User: A lone tryptophan, next to the only cysteine, marks this binding site on a thioredoxin family protein from Fusobacterium.

Target: MRGLEEIYLKGFGYDKYLGIASQDELEKLEELYKNIVISDEFVNKIKTINKKVSVLISVETWCPFARVFLTTLRKVNEINHIFDLSLITYGRGVSELAGYVKINEDDFVVPTAVFLDNNFSKLRVFNGFPEKYHKEDTLDTIDATRNYLKGKSVNDILEDILKIF

Starting nanobody: QVQLVESGGGLVQPGGSLRLSCAASGRSLSTFSRLVMAWFRQAPGQGLEAVATISVDGSNIYYADSVKGRFTISRDNSKNTLYLQMNSLRAEDTAVYYCAAKREDQKLFPYWGQGTLVTVSS

Modelled complex:
Amino acid sequence: MRGLEEIYLKGFGYDKYLGIASQDELEKLEELYKNIVISDEFVNKIKTINKKVSVLISVETWCPFARVFLTTLRKVNEINHIFDLSLITYGRGVSELAGYVKINEDDFVVPTAVFLDNNFSKLRVFNGFPEKYHKEDTLDTIDATRNYLKGKSVNDILEDILKIF
Amino acid sequence: QVQLVESGGGLVQPGGSLRLSCAASGRSLSTFSRLVMAWFRQAPGQGLEAVATISVDGSNIYYADSVKGRFTISRDNSKNTLYLQMNSLRAEDTAVYYCAAKREDQKLFPYWGQGTLVTVSS
């Protein structure tokens, strides 16, 4: 598969991509790392997974949503290294990735992650935040956003992305 | 995606005023008028705080208690621009201020600017 595989192979690894982040952004990532607590239920589920998935991510470290997502993946991989990561910019995401995952450019946000099998076929798309948040009408959206960006919604992220297993 | 760019940040003395702007670009002008808009801020070493929100037509506005009576959110849909007028500034208002947007049917704000720094210091 030329499209998604080529994009994946030309992305940056996690450490290289974060190597160009500002010191302020790195400090915010470390604060999230300290605050995020994965539930025992999901820790146990992650430990039982015995395959690897490639994850192509359109992401920017200045974006608070992106920082939560990246930190969640870091914590998962520390429990069991199941995700091989390839990171690309927002601009490359819009221009190169949006068409392959059939996301309208207006709906394309960072982070957008595509989970890929061993043949680089699409298993799942994570578009900005968990699917259950895309269609809810709520008067407390500010509070939901604040809690999400503090890392308090990590289990909702895991419930979404671990559906691929 | 709607691209959001904040401006108007800077250094100001306590009791002073600043006006922040957030310009939307990249897509149709009609896209801005369908977005609920918000200002968020993050002070050094602190978590993200919601400051204010404004509905698509400007008819519903919400402020955090910490800024009520001092800050005014507004929008000009003809210019695709969101504003935050900040009066009677205090040292605790020092933060990076972010413009954010969502569609009415979304729970979270998926569209964010890169932020503008406001420093309130003697």

How do they meet?

Expert: Every structure and binding effect here is a computer prediction, not a measurement. Numbering is sequential along each chain, without an antibody scheme. The binder's CDR3 lies across a hydrophobic patch around target F65, F129 and Y133, while its framework reaches target I142, L149 and that tryptophan, W62. Each candidate is compared with the template, the best design so far.

User: What does F109Y do in CDR3?

Expert: Binder F109 rests against target T141. Tyrosine performs about equally in silico, so the template stays. Its ring meets target T145 instead, and binder K107 loses a hydrogen bond to T141. The added hydroxyl seems tolerated.

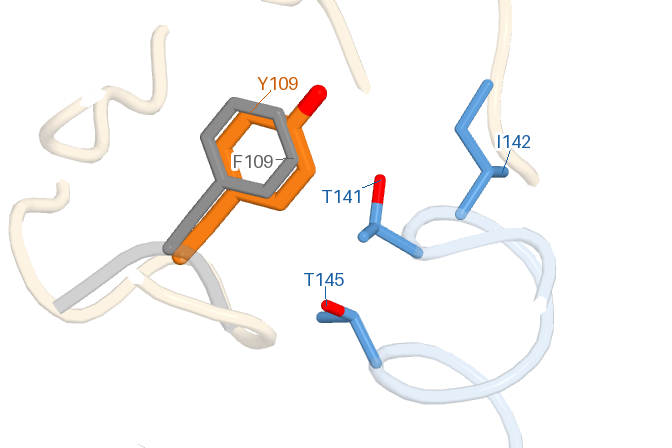
F109Y near target T141, I142 and T145, with the old side chain gray, the new one orange and target residues blue. Throughout, dashed lines are the polar contacts of just the one model drawn; a bond that most other predictions lack is treated as absent in the text.

User: And L108F, next door?

Expert: Binder L108 nestles among target F65, F129, Y133, A144, T145 and Y148. This substitution is expected to hurt. No reliable pose emerges, perhaps because a rigid ring fits this hydrophobic pocket less well than leucine.

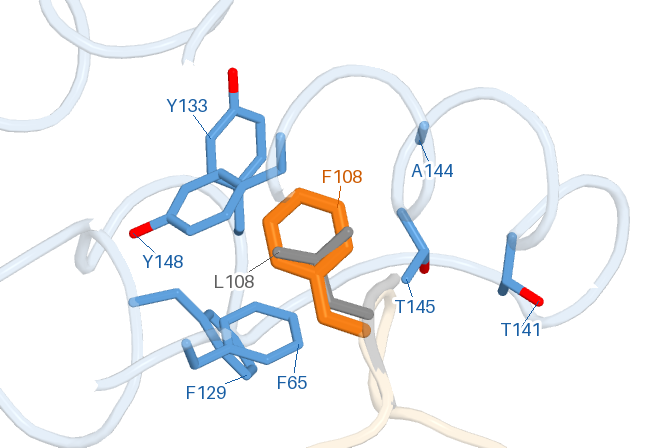
L108F among target F65, F129, Y133 and Y148.

User: What about S30R+T31I+K107S?

Expert: In CDR1, S30 and T31 have no stable contacts. In CDR3, K107 pairs backbones with target Y133, leans on Y133 and A144, and makes a backbone hydrogen bond to T141. The candidate outperforms in silico and becomes the template.

R30 forms a salt bridge with target D106, which I31 grazes. S107 keeps the backbone pairing, adds a hydrogen bond to target Y133's backbone and touches D137. Binder Q1 and D105 gain hydrogen bonds to the backbones of target V110 and K135, respectively, while framework F40 and L48 lose packing. The new polar contacts may explain the gain, but no single substitution can be credited.

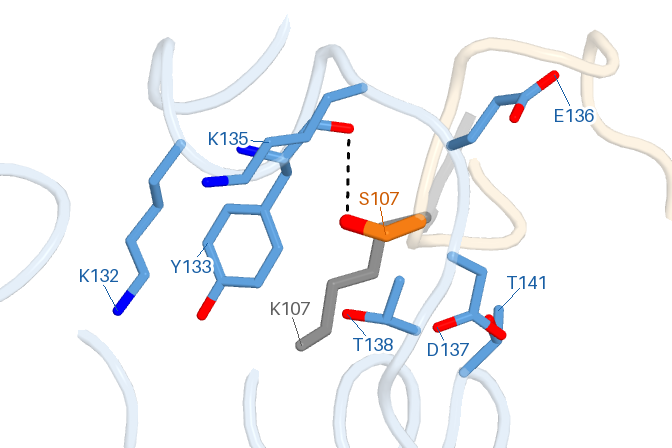
K107S beside target Y133, D137 and T141.

User: Binder D105, in CDR3, now pairs backbones with target K135. How does D105H fare?

Expert: It underperforms in silico. Histidine only brushes target H134, K135 and E136, the pairing disappears, and binder S107 loses its extra hydrogen bond. Aspartate may better support the loop shape that aligns these backbones.

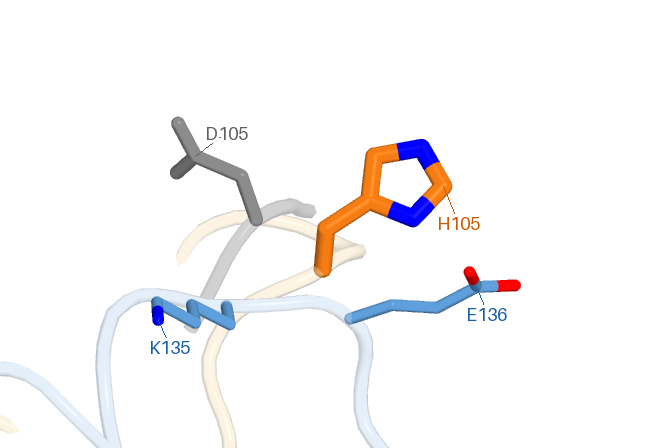
D105H beside target K135 and E136.

User: What happens with I31H+S107Y+F109L?

Expert: In the template, I31 grazes target D106, S107 engages target Y133 and D137, and F109 lies against target T141 and T145, with a backbone hydrogen bond to the latter. The combination is expected to hurt badly. The binder cannot be placed with confidence, and the three effects cannot be separated.

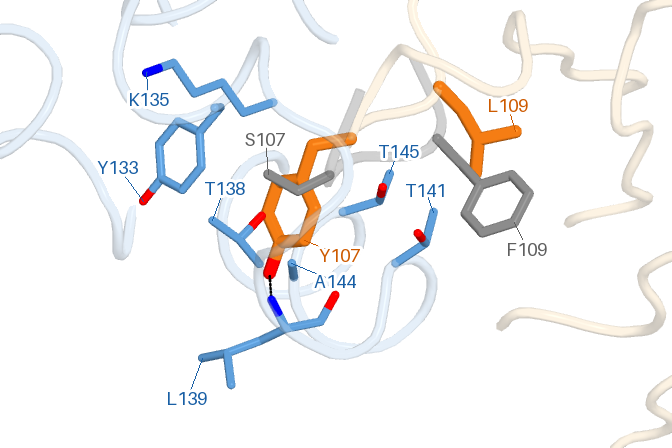
S107Y+F109L near target Y133, T141 and T145.

User: What if L108W replaces the leucine in the target's F65, F129 and Y133 pocket?

Expert: That candidate underperforms by a wide margin in silico, with no dependable pose. Tryptophan is larger still than phenylalanine, so crowding is a plausible cause.

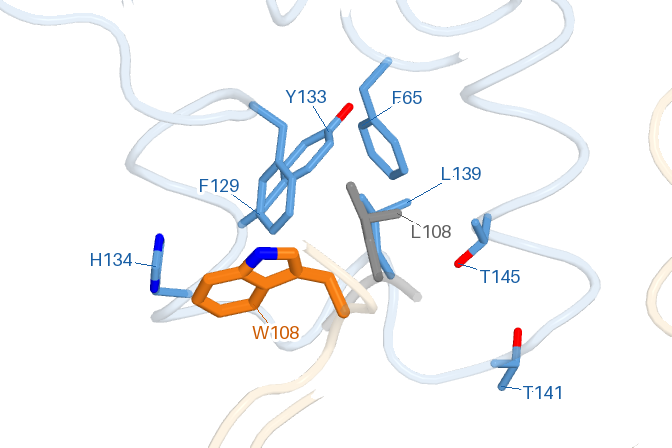
L108W among target F65, F129, Y133 and T145.

User: Binder S107 hydrogen-bonds to target Y133 and touches D137. What about S107H?

Expert: Histidine is expected to hurt greatly. Its contacts are uncertain, but a ring may obstruct the close backbone approach that both serine and flexible lysine allow.

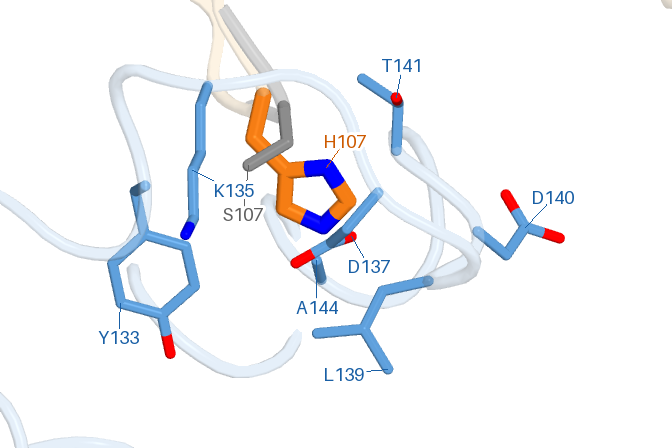
S107H near target Y133, K135 and D137.

User: And K102A, in CDR3?

Expert: Binder K102 lies against target T141. Trimming it to alanine underperforms severely in silico and leaves the complex poorly defined. Lysine's long chain may supply packing or loop support that a methyl group cannot.

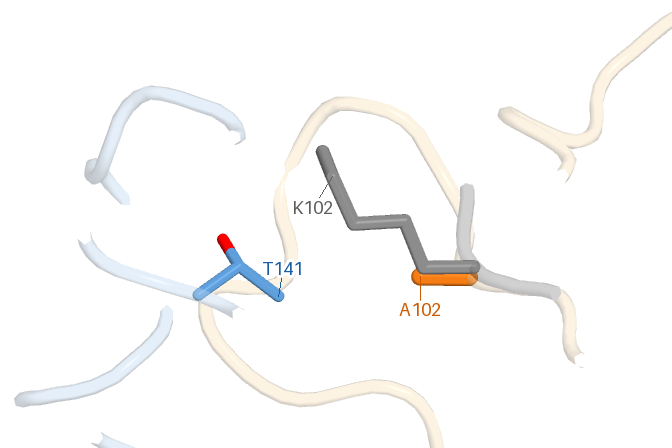
K102A beside target T141.

User: At the end of CDR3, Y111 rests on target V109. What does Y111P do?

Expert: It is expected to hurt sharply. No convincing pose remains, possibly because proline restricts the backbone and removes its amide hydrogen.

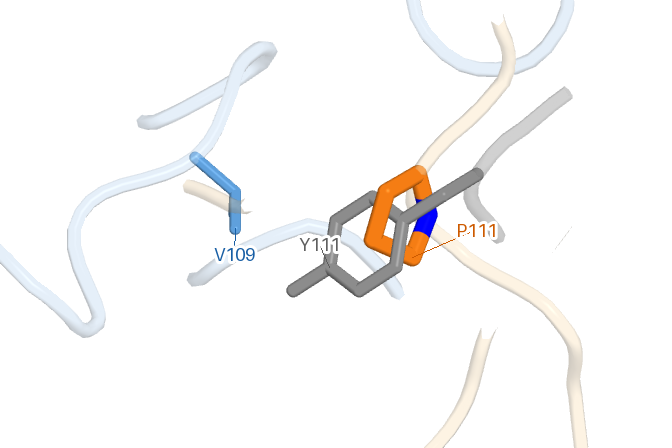
Y111P beside target V109.

User: How does S107W compare with the serine that contacts target Y133 and D137?

Expert: In silico, it underperforms heavily, and the binder's placement is unclear. Together with histidine, and the combination containing tyrosine, this suggests that rings suit position 107 poorly.

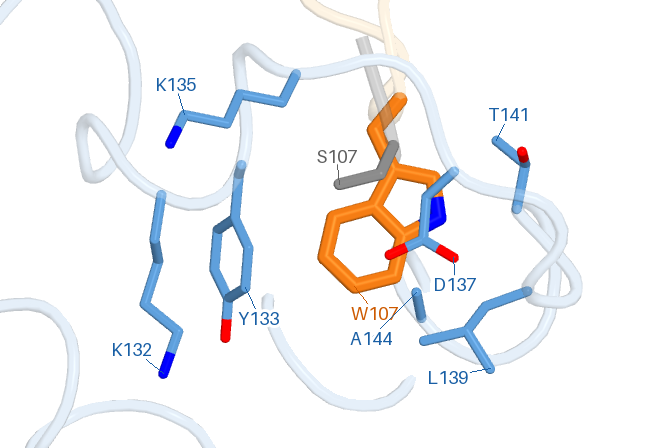
S107W near target Y133, D137 and A144.

User: What of S28T+R30S+D105S?

Expert: Binder S28, in CDR1, has no lasting contact, R30 forms the salt bridge with target D106, and D105 pairs with target K135. Together the substitutions are expected to hurt considerably. No trustworthy pose results. Removing the arginine's charge could contribute, but this candidate does not isolate it.

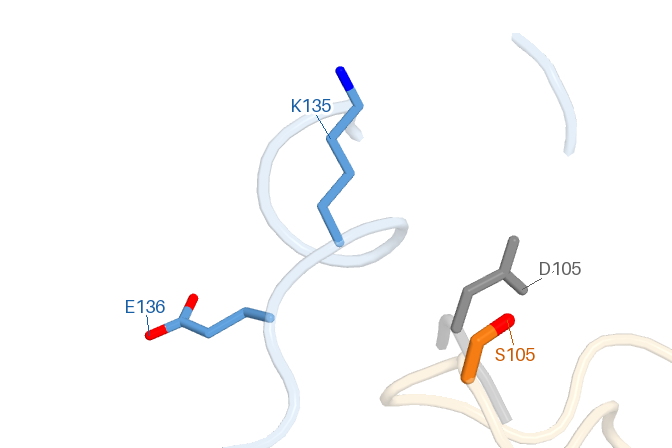
D105S beside target K135 and E136.

User: Binder F109 sits against target T141 and T145. What is predicted for F109R?

Expert: Arginine underperforms drastically in silico, and its contacts cannot be assigned. Since tyrosine is tolerated, this position probably prefers an aromatic face to a flexible, charged chain.

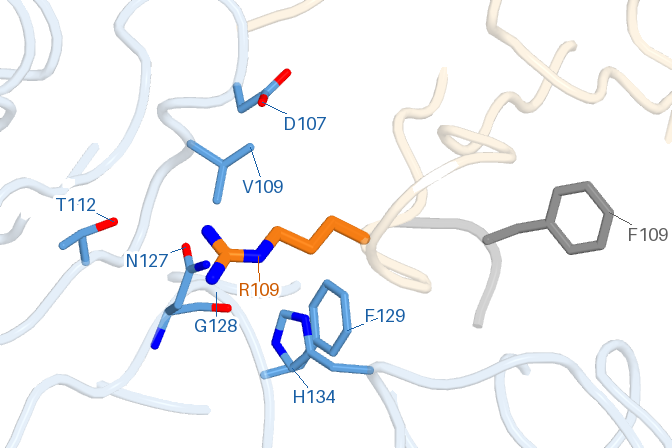
F109R laid onto the template's pose, near target D107, V109 and F129.

User: And Y111K, replacing the tyrosine on target V109?

Expert: This is expected to hurt a great deal. The model settles on no clear arrangement; a charge may be unwelcome beside the target's nonpolar valine.

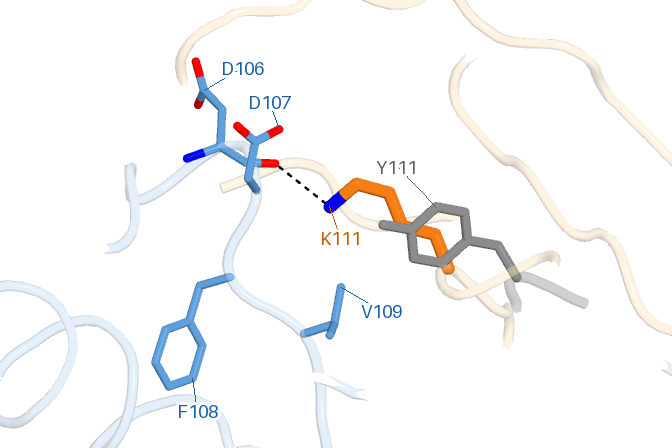
Y111K near target D106, D107, F108 and V109.

User: What about Y111V, at that same contact with target V109?

Expert: Valine outperforms in silico and joins the template. It makes no persistent target contact itself, but binder Q1 pairs backbones with target E105, and binder S28 touches and hydrogen-bonds to target D106. Local contacts do not explain the gain. A compact, uncharged residue that favors extended backbone may seat the binder better.

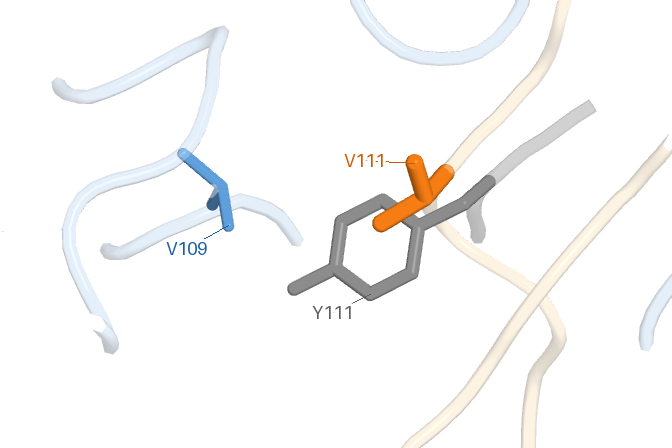
Y111V beside target V109.

User: How does L108T fare in the pocket where leucine touches target F65, F129 and Y148?

Expert: It underperforms steeply in silico, without a credible pose. Threonine is probably too small and polar, just as the aromatic replacements seem too bulky.

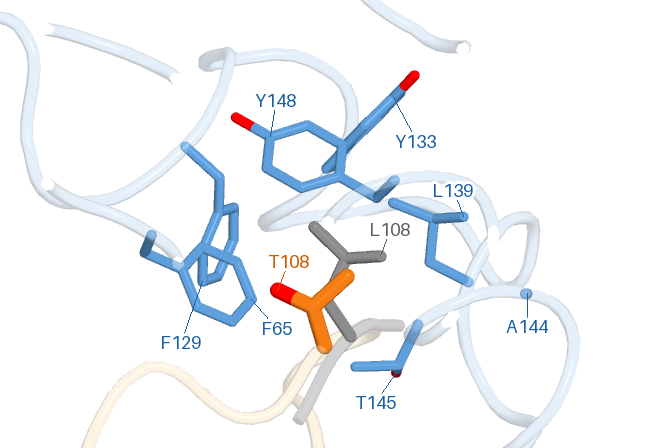
L108T among target F65, F129, Y133 and Y148.

User: And P110H, in CDR3?

Expert: Binder P110 touches target F65 and F129. Histidine is expected to help, and is carried forward. It keeps both contacts, reaches target V109 and hydrogen-bonds to the backbone of target V110. Binder R27 and F109 gain packing against target Y90 and T145, respectively, while Q1 loses its pairing with target E105. Histidine likely suits this spot because its ring can both cover nonpolar side chains and satisfy a polar backbone group.

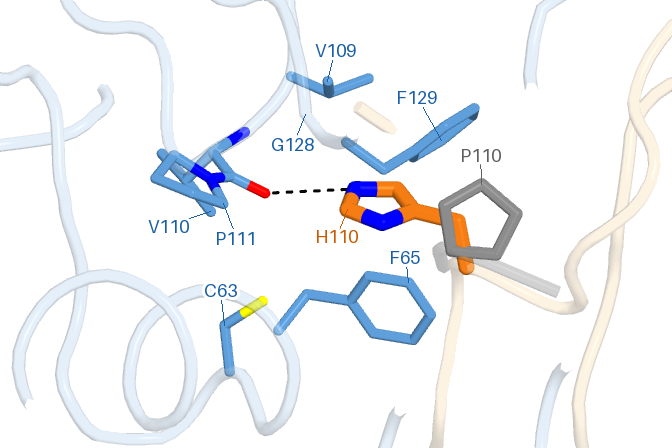
P110H near target F65, V109, V110 and F129.

User: Which design is best overall?

Expert: The one carrying S30R+T31I+K107S+P110H+Y111V, which far outperforms the start in silico and has a confidently predicted interface.

Final nanobody: QVQLVESGGGLVQPGGSLRLSCAASGRSLRIFSRLVMAWFRQAPGQGLEAVATISVDGSNIYYADSVKGRFTISRDNSKNTLYLQMNSLRAEDTAVYYCAAKREDQSLFHVWGQGTLVTVSS

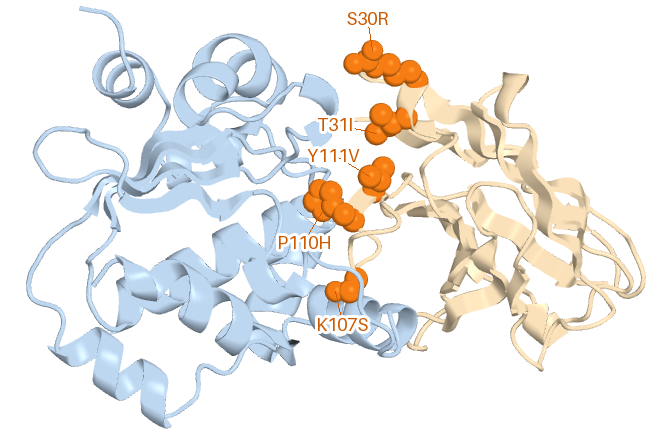
The final complex, with the target pale blue, the binder pale orange and side chains that differ from the start as orange spheres.

User: What does this target want from a binder?

Expert: The predictions favor a CDR3 with L108 in the hydrophobic pocket, phenylalanine or tyrosine at 109 against the target's threonines, and H110 combining packing with a hydrogen bond. Binder S107 and D105 pair with the target backbone between Y133 and E136, K102 supplies a long chain against target T141, and valine suits 111, apparently indirectly.

Around that core, binder R27, R30 and R103 meet the acidic target residues E105, D106 and D107, although no candidate isolates those salt bridges. The predictions disfavor rings at binder position 107, aromatics or threonine at 108, arginine at 109, histidine at 105, alanine at 102, and proline or lysine at 111.